Researcher: The target is the molybdopterin synthase sulfur carrier subunit from Actinomycetes: MTRVSDKVTIQVRYFAGARAAAGIQEENIALPAGATVADAARAVSERHGEKLSGVLTACSFLLDGIAVRSPATRLSDGTQLDVLPPFAGG

The starting antibody Fv, numbered sequentially along each chain, is: VH: EVQLVQSGAEVKKPGASVKVSCKASGYNFAMSMIHWVRQAPGQGLEWIGGINVFVGLAHYRRKFQGRVTMTADTSTSTVYMELSSLRSEDTAVYYCARNAEGGQYFDYWGQGTLVTVSS VL: DVQVTQSPSSLSASVGDRVTITCRSSESLLNEEGYNYLSWYLHKPGKAPQLLIYEASNRASGVPDRFSGSGSGTDFTLTISSLQPEDFATYYCQQFRGYPTTFGQGTKVEIK

The two are predicted to dock like this:
Amino acid sequence: MTRVSDKVTIQVRYFAGARAAAGIQEENIALPAGATVADAARAVSERHGEKLSGVLTACSFLLDGIAVRSPATRLSDGTQLDVLPPFAGG
Amino acid sequence: EVQLVQSGAEVKKPGASVKVSCKASGYNFAMSMIHWVRQAPGQGLEWIGGINVFVGLAHYRRKFQGRVTMTADTSTSTVYMELSSLRSEDTAVYYCARNAEGGQYFDYWGQGTLVTVSS
Amino acid sequence: DVQVTQSPSSLSASVGDRVTITCRSSESLLNEEGYNYLSWYLHKPGKAPQLLIYEASNRASGVPDRFSGSGSGTDFTLTISSLQPEDFATYYCQQFRGYPTTFGQGTKVEIK
Repeated sequence: MTRVSDKVTIQVRYFAGARAAAGIQEENIALPAGATVADAARAVSERHGEKLSGVLTACSFLLDGIAVRSPATRLSDGTQLDVLPPFAGG
Repeated sequence: EVQLVQSGAEVKKPGASVKVSCKASGYNFAMSMIHWVRQAPGQGLEWIGGINVFVGLAHYRRKFQGRVTMTADTSTSTVYMELSSLRSEDTAVYYCARNAEGGQYFDYWGQGTLVTVSS
Repeated sequence: DVQVTQSPSSLSASVGDRVTITCRSSESLLNEEGYNYLSWYLHKPGKAPQLLIYEASNRASGVPDRFSGSGSGTDFTLTISSLQPEDFATYYCQQFRGYPTTFGQGTKVEIK
């Protein structure tokens, strides 16, 4: 059985207040194989510090445009994770 | 109906720790964000921090960084706030509050927990 | 940190009066989609705070029609059109555009 790579690389896109807090619109992040959406959230929180960690307490996520319903959802190499703070006027 | 029910009043000595619970019901707790706000005697409302239960990430106001920990237990639908190294100025009523879905405001609040810190 | 400042700090009024409370933010609370990250709460002694207004002007479920919010950007107003005995409380505005989220100092409304 061919082993999957030790890492997965995902594209993270930041919207609205999350973009302001991260200071960038998007980035690629490498995570251990088997990493979940929760692991990605923790990684970007640690990577960008206090400003983003605050915003992340209110964020939801899309994975390749589809709402993430479980924090344990595993990430595939090359997938896109959107970080969505709540929008006013919902 | 959404409810947040907090643990009972606590009396503590300076230097001790307190852990306040907030049990949620009436909505999907696993997808929630919960904040903690306190009001000291004669003072206004002060935000302490919040936790995104969904991803298990917490963020704290800088003045509490290092003394506060927020955790969640999805099996009991309960959030905890633990505050350590208590001082007399930590005497306050502590509230948990739910972050509204799709917004940035607190739509439901717990009844409050009085924490008294005295020698 | 974003500061929000309320005016007045306290007021006394009679049942039936129109009451106006203002909240001024040190930074604009308006986002790119035209929504304001400003809410208003009522807090009675011995009770939990209660949401009145969210996103500057939307009345929360179950809140009487006499409560209304207005304003945008840095200047906001809570209006009670006809004050009732049960409206004795301290009122707080809150900004949650930035972290830390912050509350105004409060406006205590006393009924004559």

Modeller: Every structure and effect described here comes from computational prediction, not measurement.

Researcher: With heavy-chain H59F, does the binder become less sticky toward the target?

Modeller: Yes, it is predicted to be less sticky. In CDR-H2, the histidine rests against target E50, S53 and G54, hydrogen bonding to S53 and the G54 backbone. Phenylalanine cannot make those bonds, which may explain the loss, though the mutant cannot be placed reliably.

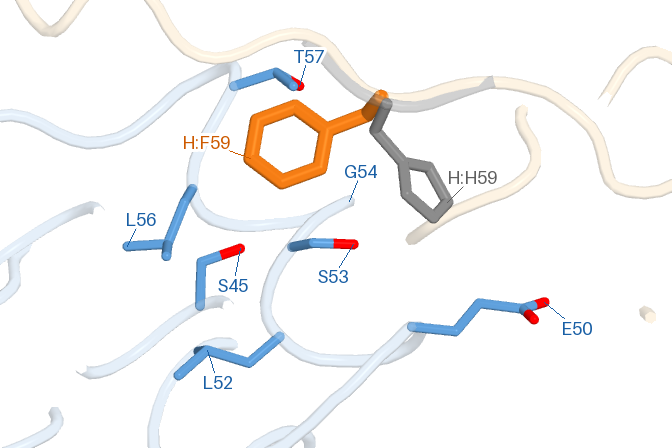
Heavy-chain H59F overlaid on the earlier pose, with the old side chain gray, the new one orange and target residues, including E50, S53 and G54, blue. The close-ups each come from a single predicted structure, whose polar contacts are dashed; the discussion ignores those that don't recur across predictions.

Researcher: How would you characterise the impact of heavy-chain N52Q on the bound state?

Modeller: The modelled bound state is greatly destabilised. This CDR-H2 asparagine hydrogen bonds to the backbone of target L56 and C59 and touches T57. Glutamine's extra carbon probably pushes the amide out of register, but its placement is uncertain.

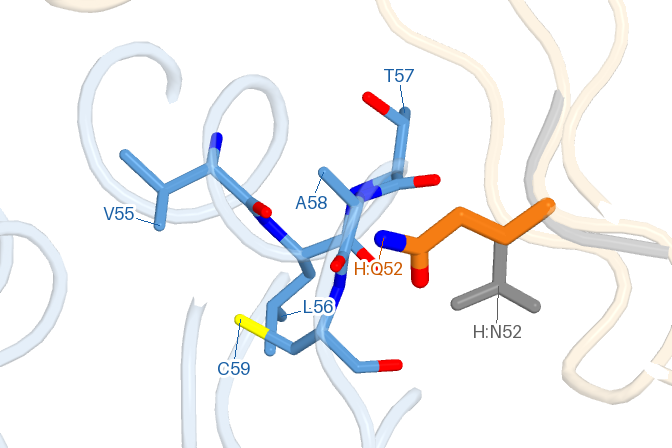
Heavy-chain N52Q overlaid on the earlier pose, beside target L56, T57 and C59.

Researcher: Say what heavy-chain M33H does to the interaction with the target.

Modeller: It tightens the predicted interaction and enters the working design. Methionine in CDR-H1 touches only target A58, whereas histidine lies against both T57 and A58. The flat ring seems to cover this helix end better.

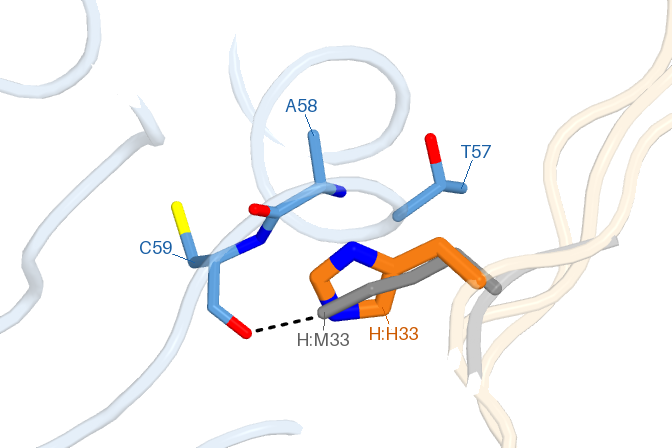
Heavy-chain M33H beside target T57, A58 and C59.

Researcher: Does light-chain Y99Q make that working design less sticky?

Modeller: Yes, less sticky in the prediction. The CDR-L3 tyrosine covers target G54 and V55, hydrogen bonding to T57 and the G54 backbone. Glutamine keeps only the packing against G54, suggesting that a polar tip cannot replace the ring and its hydroxyl.

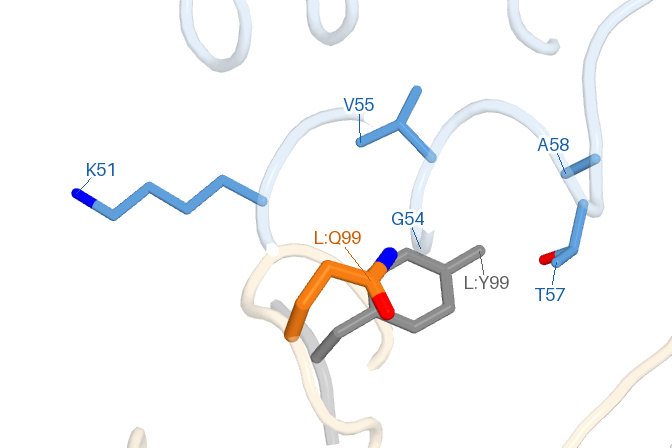
Light-chain Y99Q near target G54, V55 and T57.

Researcher: How does heavy-chain N52K affect the bound state?

Modeller: It is predicted to be strongly destabilised. No dependable pose emerges, but lysine is probably too long to reproduce asparagine's bonds to the target backbone, and its charge would be costly to bury.

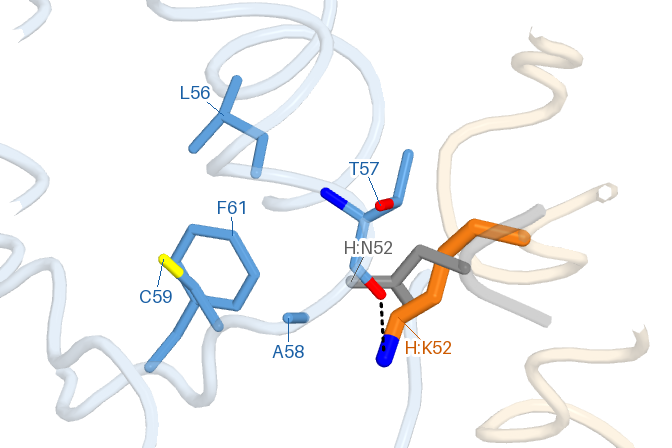
Heavy-chain N52K near target L56, C59 and F61.

Researcher: What does heavy-chain N52D do to the interaction?

Modeller: It loosens the computed interaction greatly, again leaving the pose uncertain. Aspartate matches asparagine in size but is charged and cannot donate a hydrogen bond. The target backbone at L56 and C59 plausibly needs that donor.

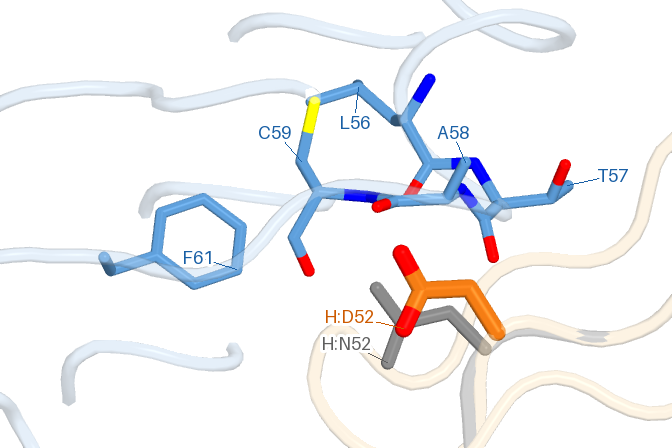
Heavy-chain N52D overlaid on the earlier pose, beside target L56 and C59.

Researcher: Is the heavy-chain G103E mutant less sticky?

Modeller: No, it is predicted to be about equally sticky, so glycine stays. This CDR-H3 position grazes target P86, and glutamate merely brushes A88 and G89 as well, apparently too lightly to matter.

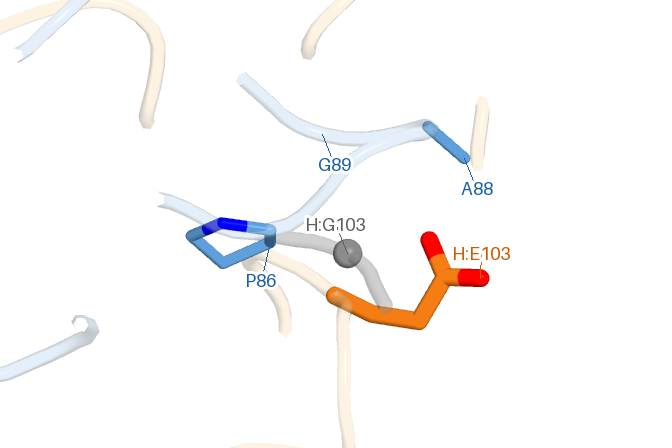
Heavy-chain G103E near target P86, A88 and G89.

Researcher: How would you characterise the bound state with light-chain Y37L?

Modeller: It is greatly stabilised in the model, and the mutation joins the working design. In CDR-L1, tyrosine and leucine both pack against target F87, so the contacts alone do not explain the gain. The smaller hydrophobic side chain may accommodate that ring more comfortably.

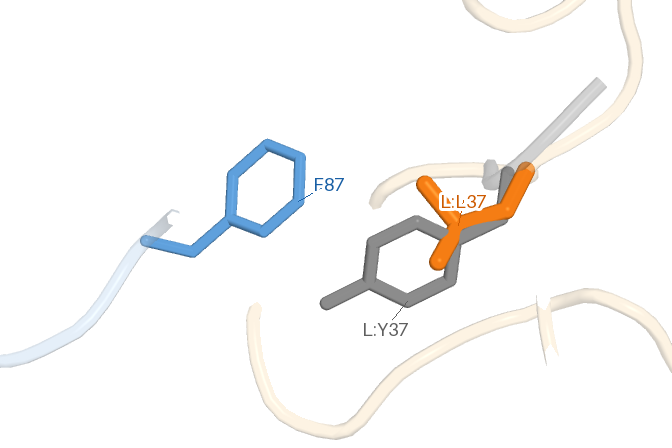
Light-chain Y37L beside target F87.

Researcher: Say what heavy-chain H59I does to the interaction.

Modeller: It loosens the predicted interaction sharply. Isoleucine touches target T57, giving up histidine's contacts with E50, S53 and G54, including the S53 hydrogen bond. Heavy-chain framework residue R62 also loses its salt bridge to target E50, and light-chain Y99 leaves target V55. Histidine may therefore help organise its neighbours.

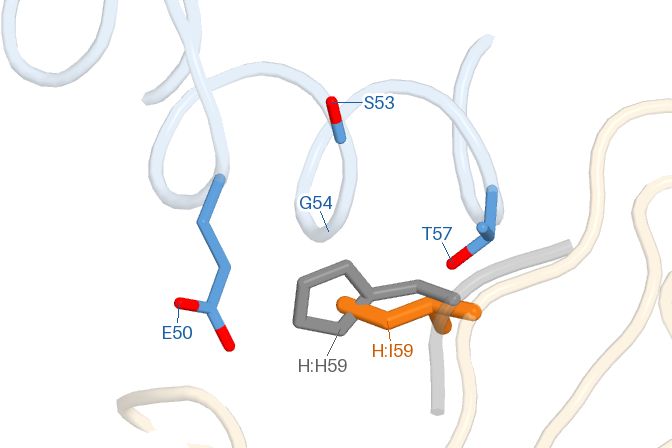
Heavy-chain H59I with target E50, S53, G54 and T57.

Researcher: With light-chain Y99E, does the binder become less sticky?

Modeller: Yes, it is expected to be far less sticky. Tyrosine's packing and hydrogen bonds disappear, and glutamate sits near target E50, where the negative charges likely repel. Heavy-chain H59 also loses its bond to target S53.

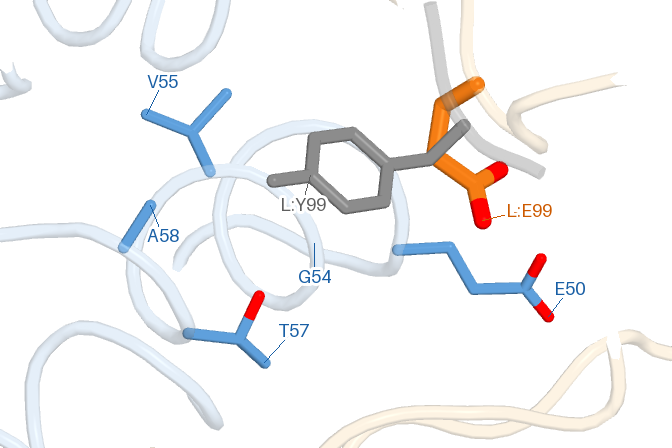
Light-chain Y99E near target E50, G54 and V55.

Researcher: What is the impact of heavy-chain L57E on the bound state?

Modeller: The computed bound state is severely destabilised. This CDR-H2 leucine nestles against target A41, R42 and L56. Glutamate instead hydrogen bonds to target S45 and approaches the negatively charged E46. The binder shifts: heavy-chain M31 meets target V68, R69 and S70, but heavy-chain H33 loses target A58, and heavy-chain N52 loses target L56 and T57. The new contacts apparently cannot offset the repulsion and lost fit.

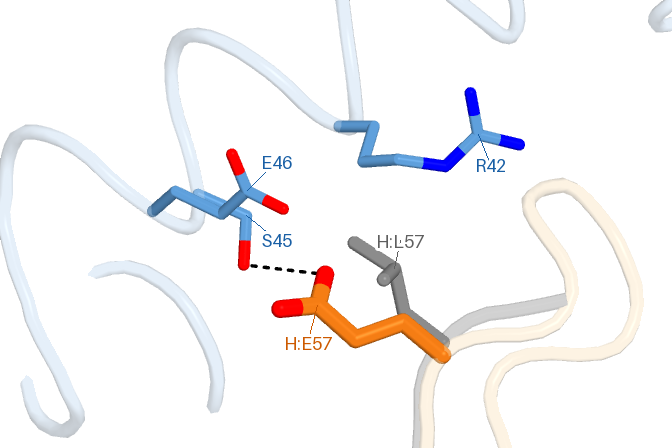
Heavy-chain L57E near target R42, S45 and E46, with the old binder overlaid on the new pose.

Researcher: What does heavy-chain N52W do to the interaction?

Modeller: It loosens the modelled interaction greatly. There is no trustworthy pose, but tryptophan probably cannot fit where asparagine meets the target backbone. Like glutamine, lysine and aspartate, it lacks the combination of short reach and a neutral amide.

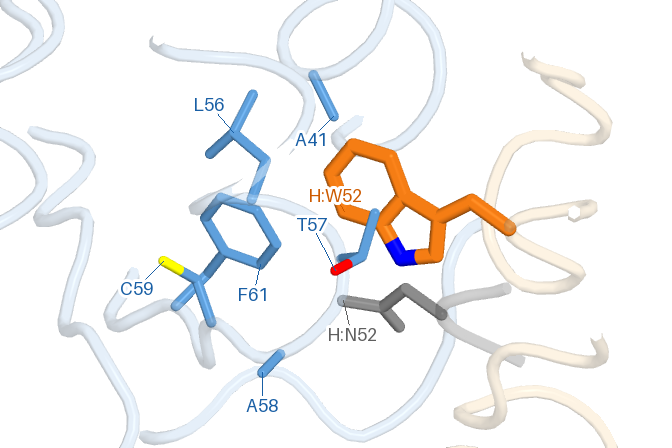
Heavy-chain N52W near target L56, C59 and F61.

Researcher: Does heavy-chain Q104L make the binder less sticky?

Modeller: No, it is predicted to become stickier, and the working design takes the mutation. Glutamine in CDR-H3 touches target P86, while leucine reaches both P86 and F87, likely a better match for these nonpolar rings. The gain comes even though light-chain Y99 loses its hydrogen bond to target T57.

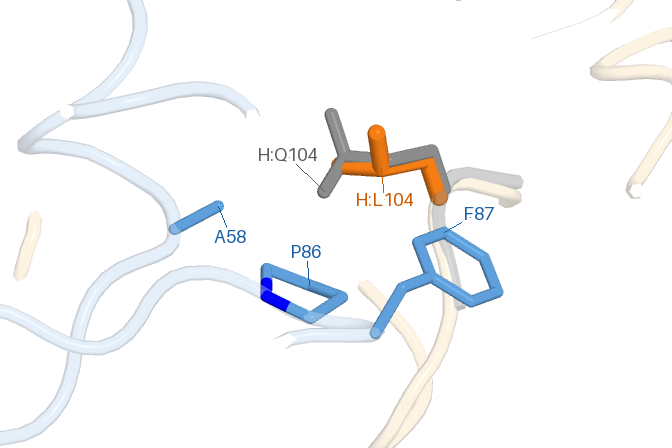
Heavy-chain Q104L with target A58, P86 and F87.

Researcher: How does light-chain Y99N affect the bound state?

Modeller: The predicted bound state is destabilised. Tyrosine still covers target G54 and V55 and bonds to the G54 backbone, whereas asparagine only skims E50 and K51, seemingly too small to fill the space. Heavy-chain H33 also loses its packing against target C59.

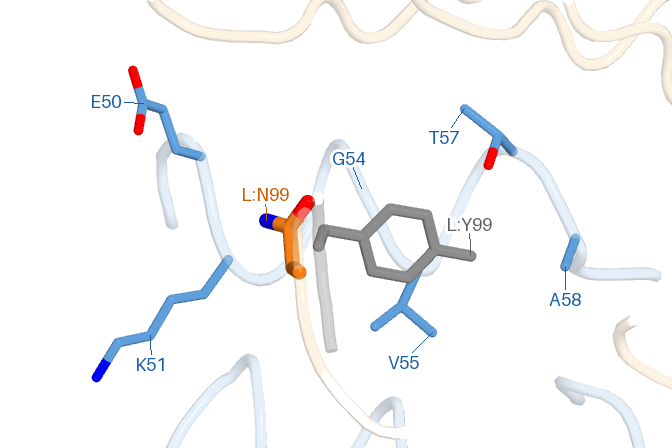
Light-chain Y99N near target E50, K51, G54 and V55.

Researcher: Say what heavy-chain M31L does to the interaction.

Modeller: Nothing notable; the predicted interaction holds, and methionine stays. This CDR-H1 residue hardly reaches target V68, and leucine makes no lasting contact, so there seems little to lose.

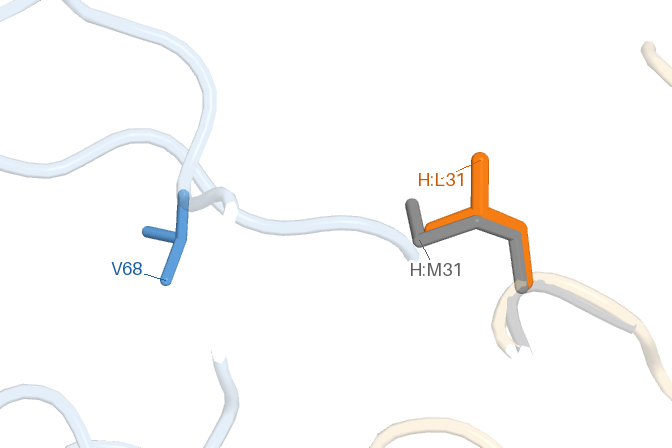
Heavy-chain M31L near target V68.

Researcher: Is the heavy-chain G102R mutant less sticky?

Modeller: Yes, less sticky by prediction. Glycine in CDR-H3 lightly touches target P86 and F87, and arginine adds only a glancing contact with G90. Nearby, heavy-chain H33 trades its backbone bond from target T57 to A58. Heavy-chain L104 and light-chain Y35 both lose target F87, the tyrosine meeting target A88 and G89 instead. Disturbed packing around F87 is a plausible cause.

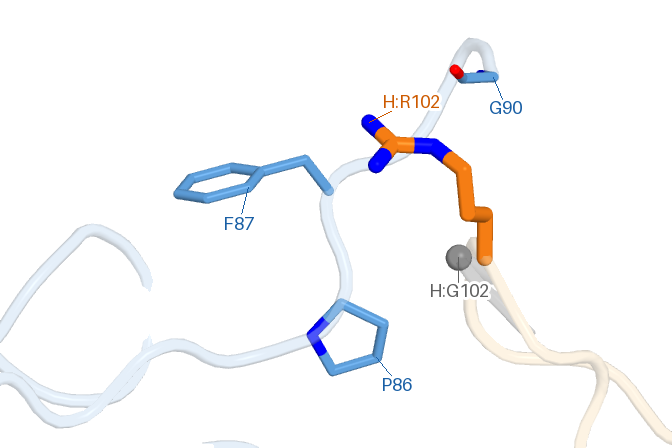
Heavy-chain G102R near target P86, F87 and G90.

Researcher: Which design comes out best overall?

Modeller: The one carrying heavy-chain M33H+Q104L and light-chain Y37L. It has a confidently modelled interface and is predicted to bind far better than the start: VH: EVQLVQSGAEVKKPGASVKVSCKASGYNFAMSHIHWVRQAPGQGLEWIGGINVFVGLAHYRRKFQGRVTMTADTSTSTVYMELSSLRSEDTAVYYCARNAEGGLYFDYWGQGTLVTVSS VL: DVQVTQSPSSLSASVGDRVTITCRSSESLLNEEGYNLLSWYLHKPGKAPQLLIYEASNRASGVPDRFSGSGSGTDFTLTISSLQPEDFATYYCQQFRGYPTTFGQGTKVEIK

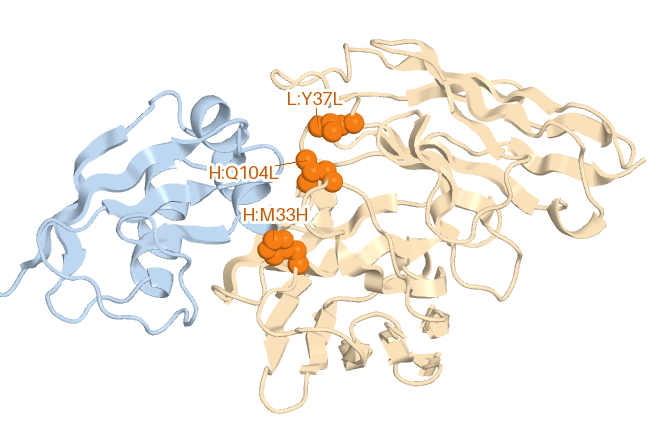
The final complex, with the target pale blue, the binder pale orange, and heavy-chain M33H+Q104L and light-chain Y37L as orange spheres.

Researcher: What does this target want from a binder?

Modeller: Along target E50 to C59, the predictions favour precisely placed hydrogen bonds. That means asparagine at heavy-chain 52 for the L56 and C59 backbone, histidine at heavy-chain 33 for the T57 and C59 backbone, histidine at heavy-chain 59 for S53 and G54, and tyrosine at light-chain 99 over G54 and V55.

On either side they favour leucine: heavy-chain 57 against target A41 and R42, and heavy-chain 104 and light-chain 37 against target F87, which light-chain E33, Y35 and E55 also surround. Heavy-chain F54 and V55 cover the patch around target F61, and heavy-chain R62 pairs with target E50, though no mutant tests those three.

The predictions disfavour replacing heavy-chain N52, making heavy-chain 59 purely hydrophobic, shrinking light-chain Y99, putting arginine at heavy-chain 102, and bringing negative charge near target E46 or E50.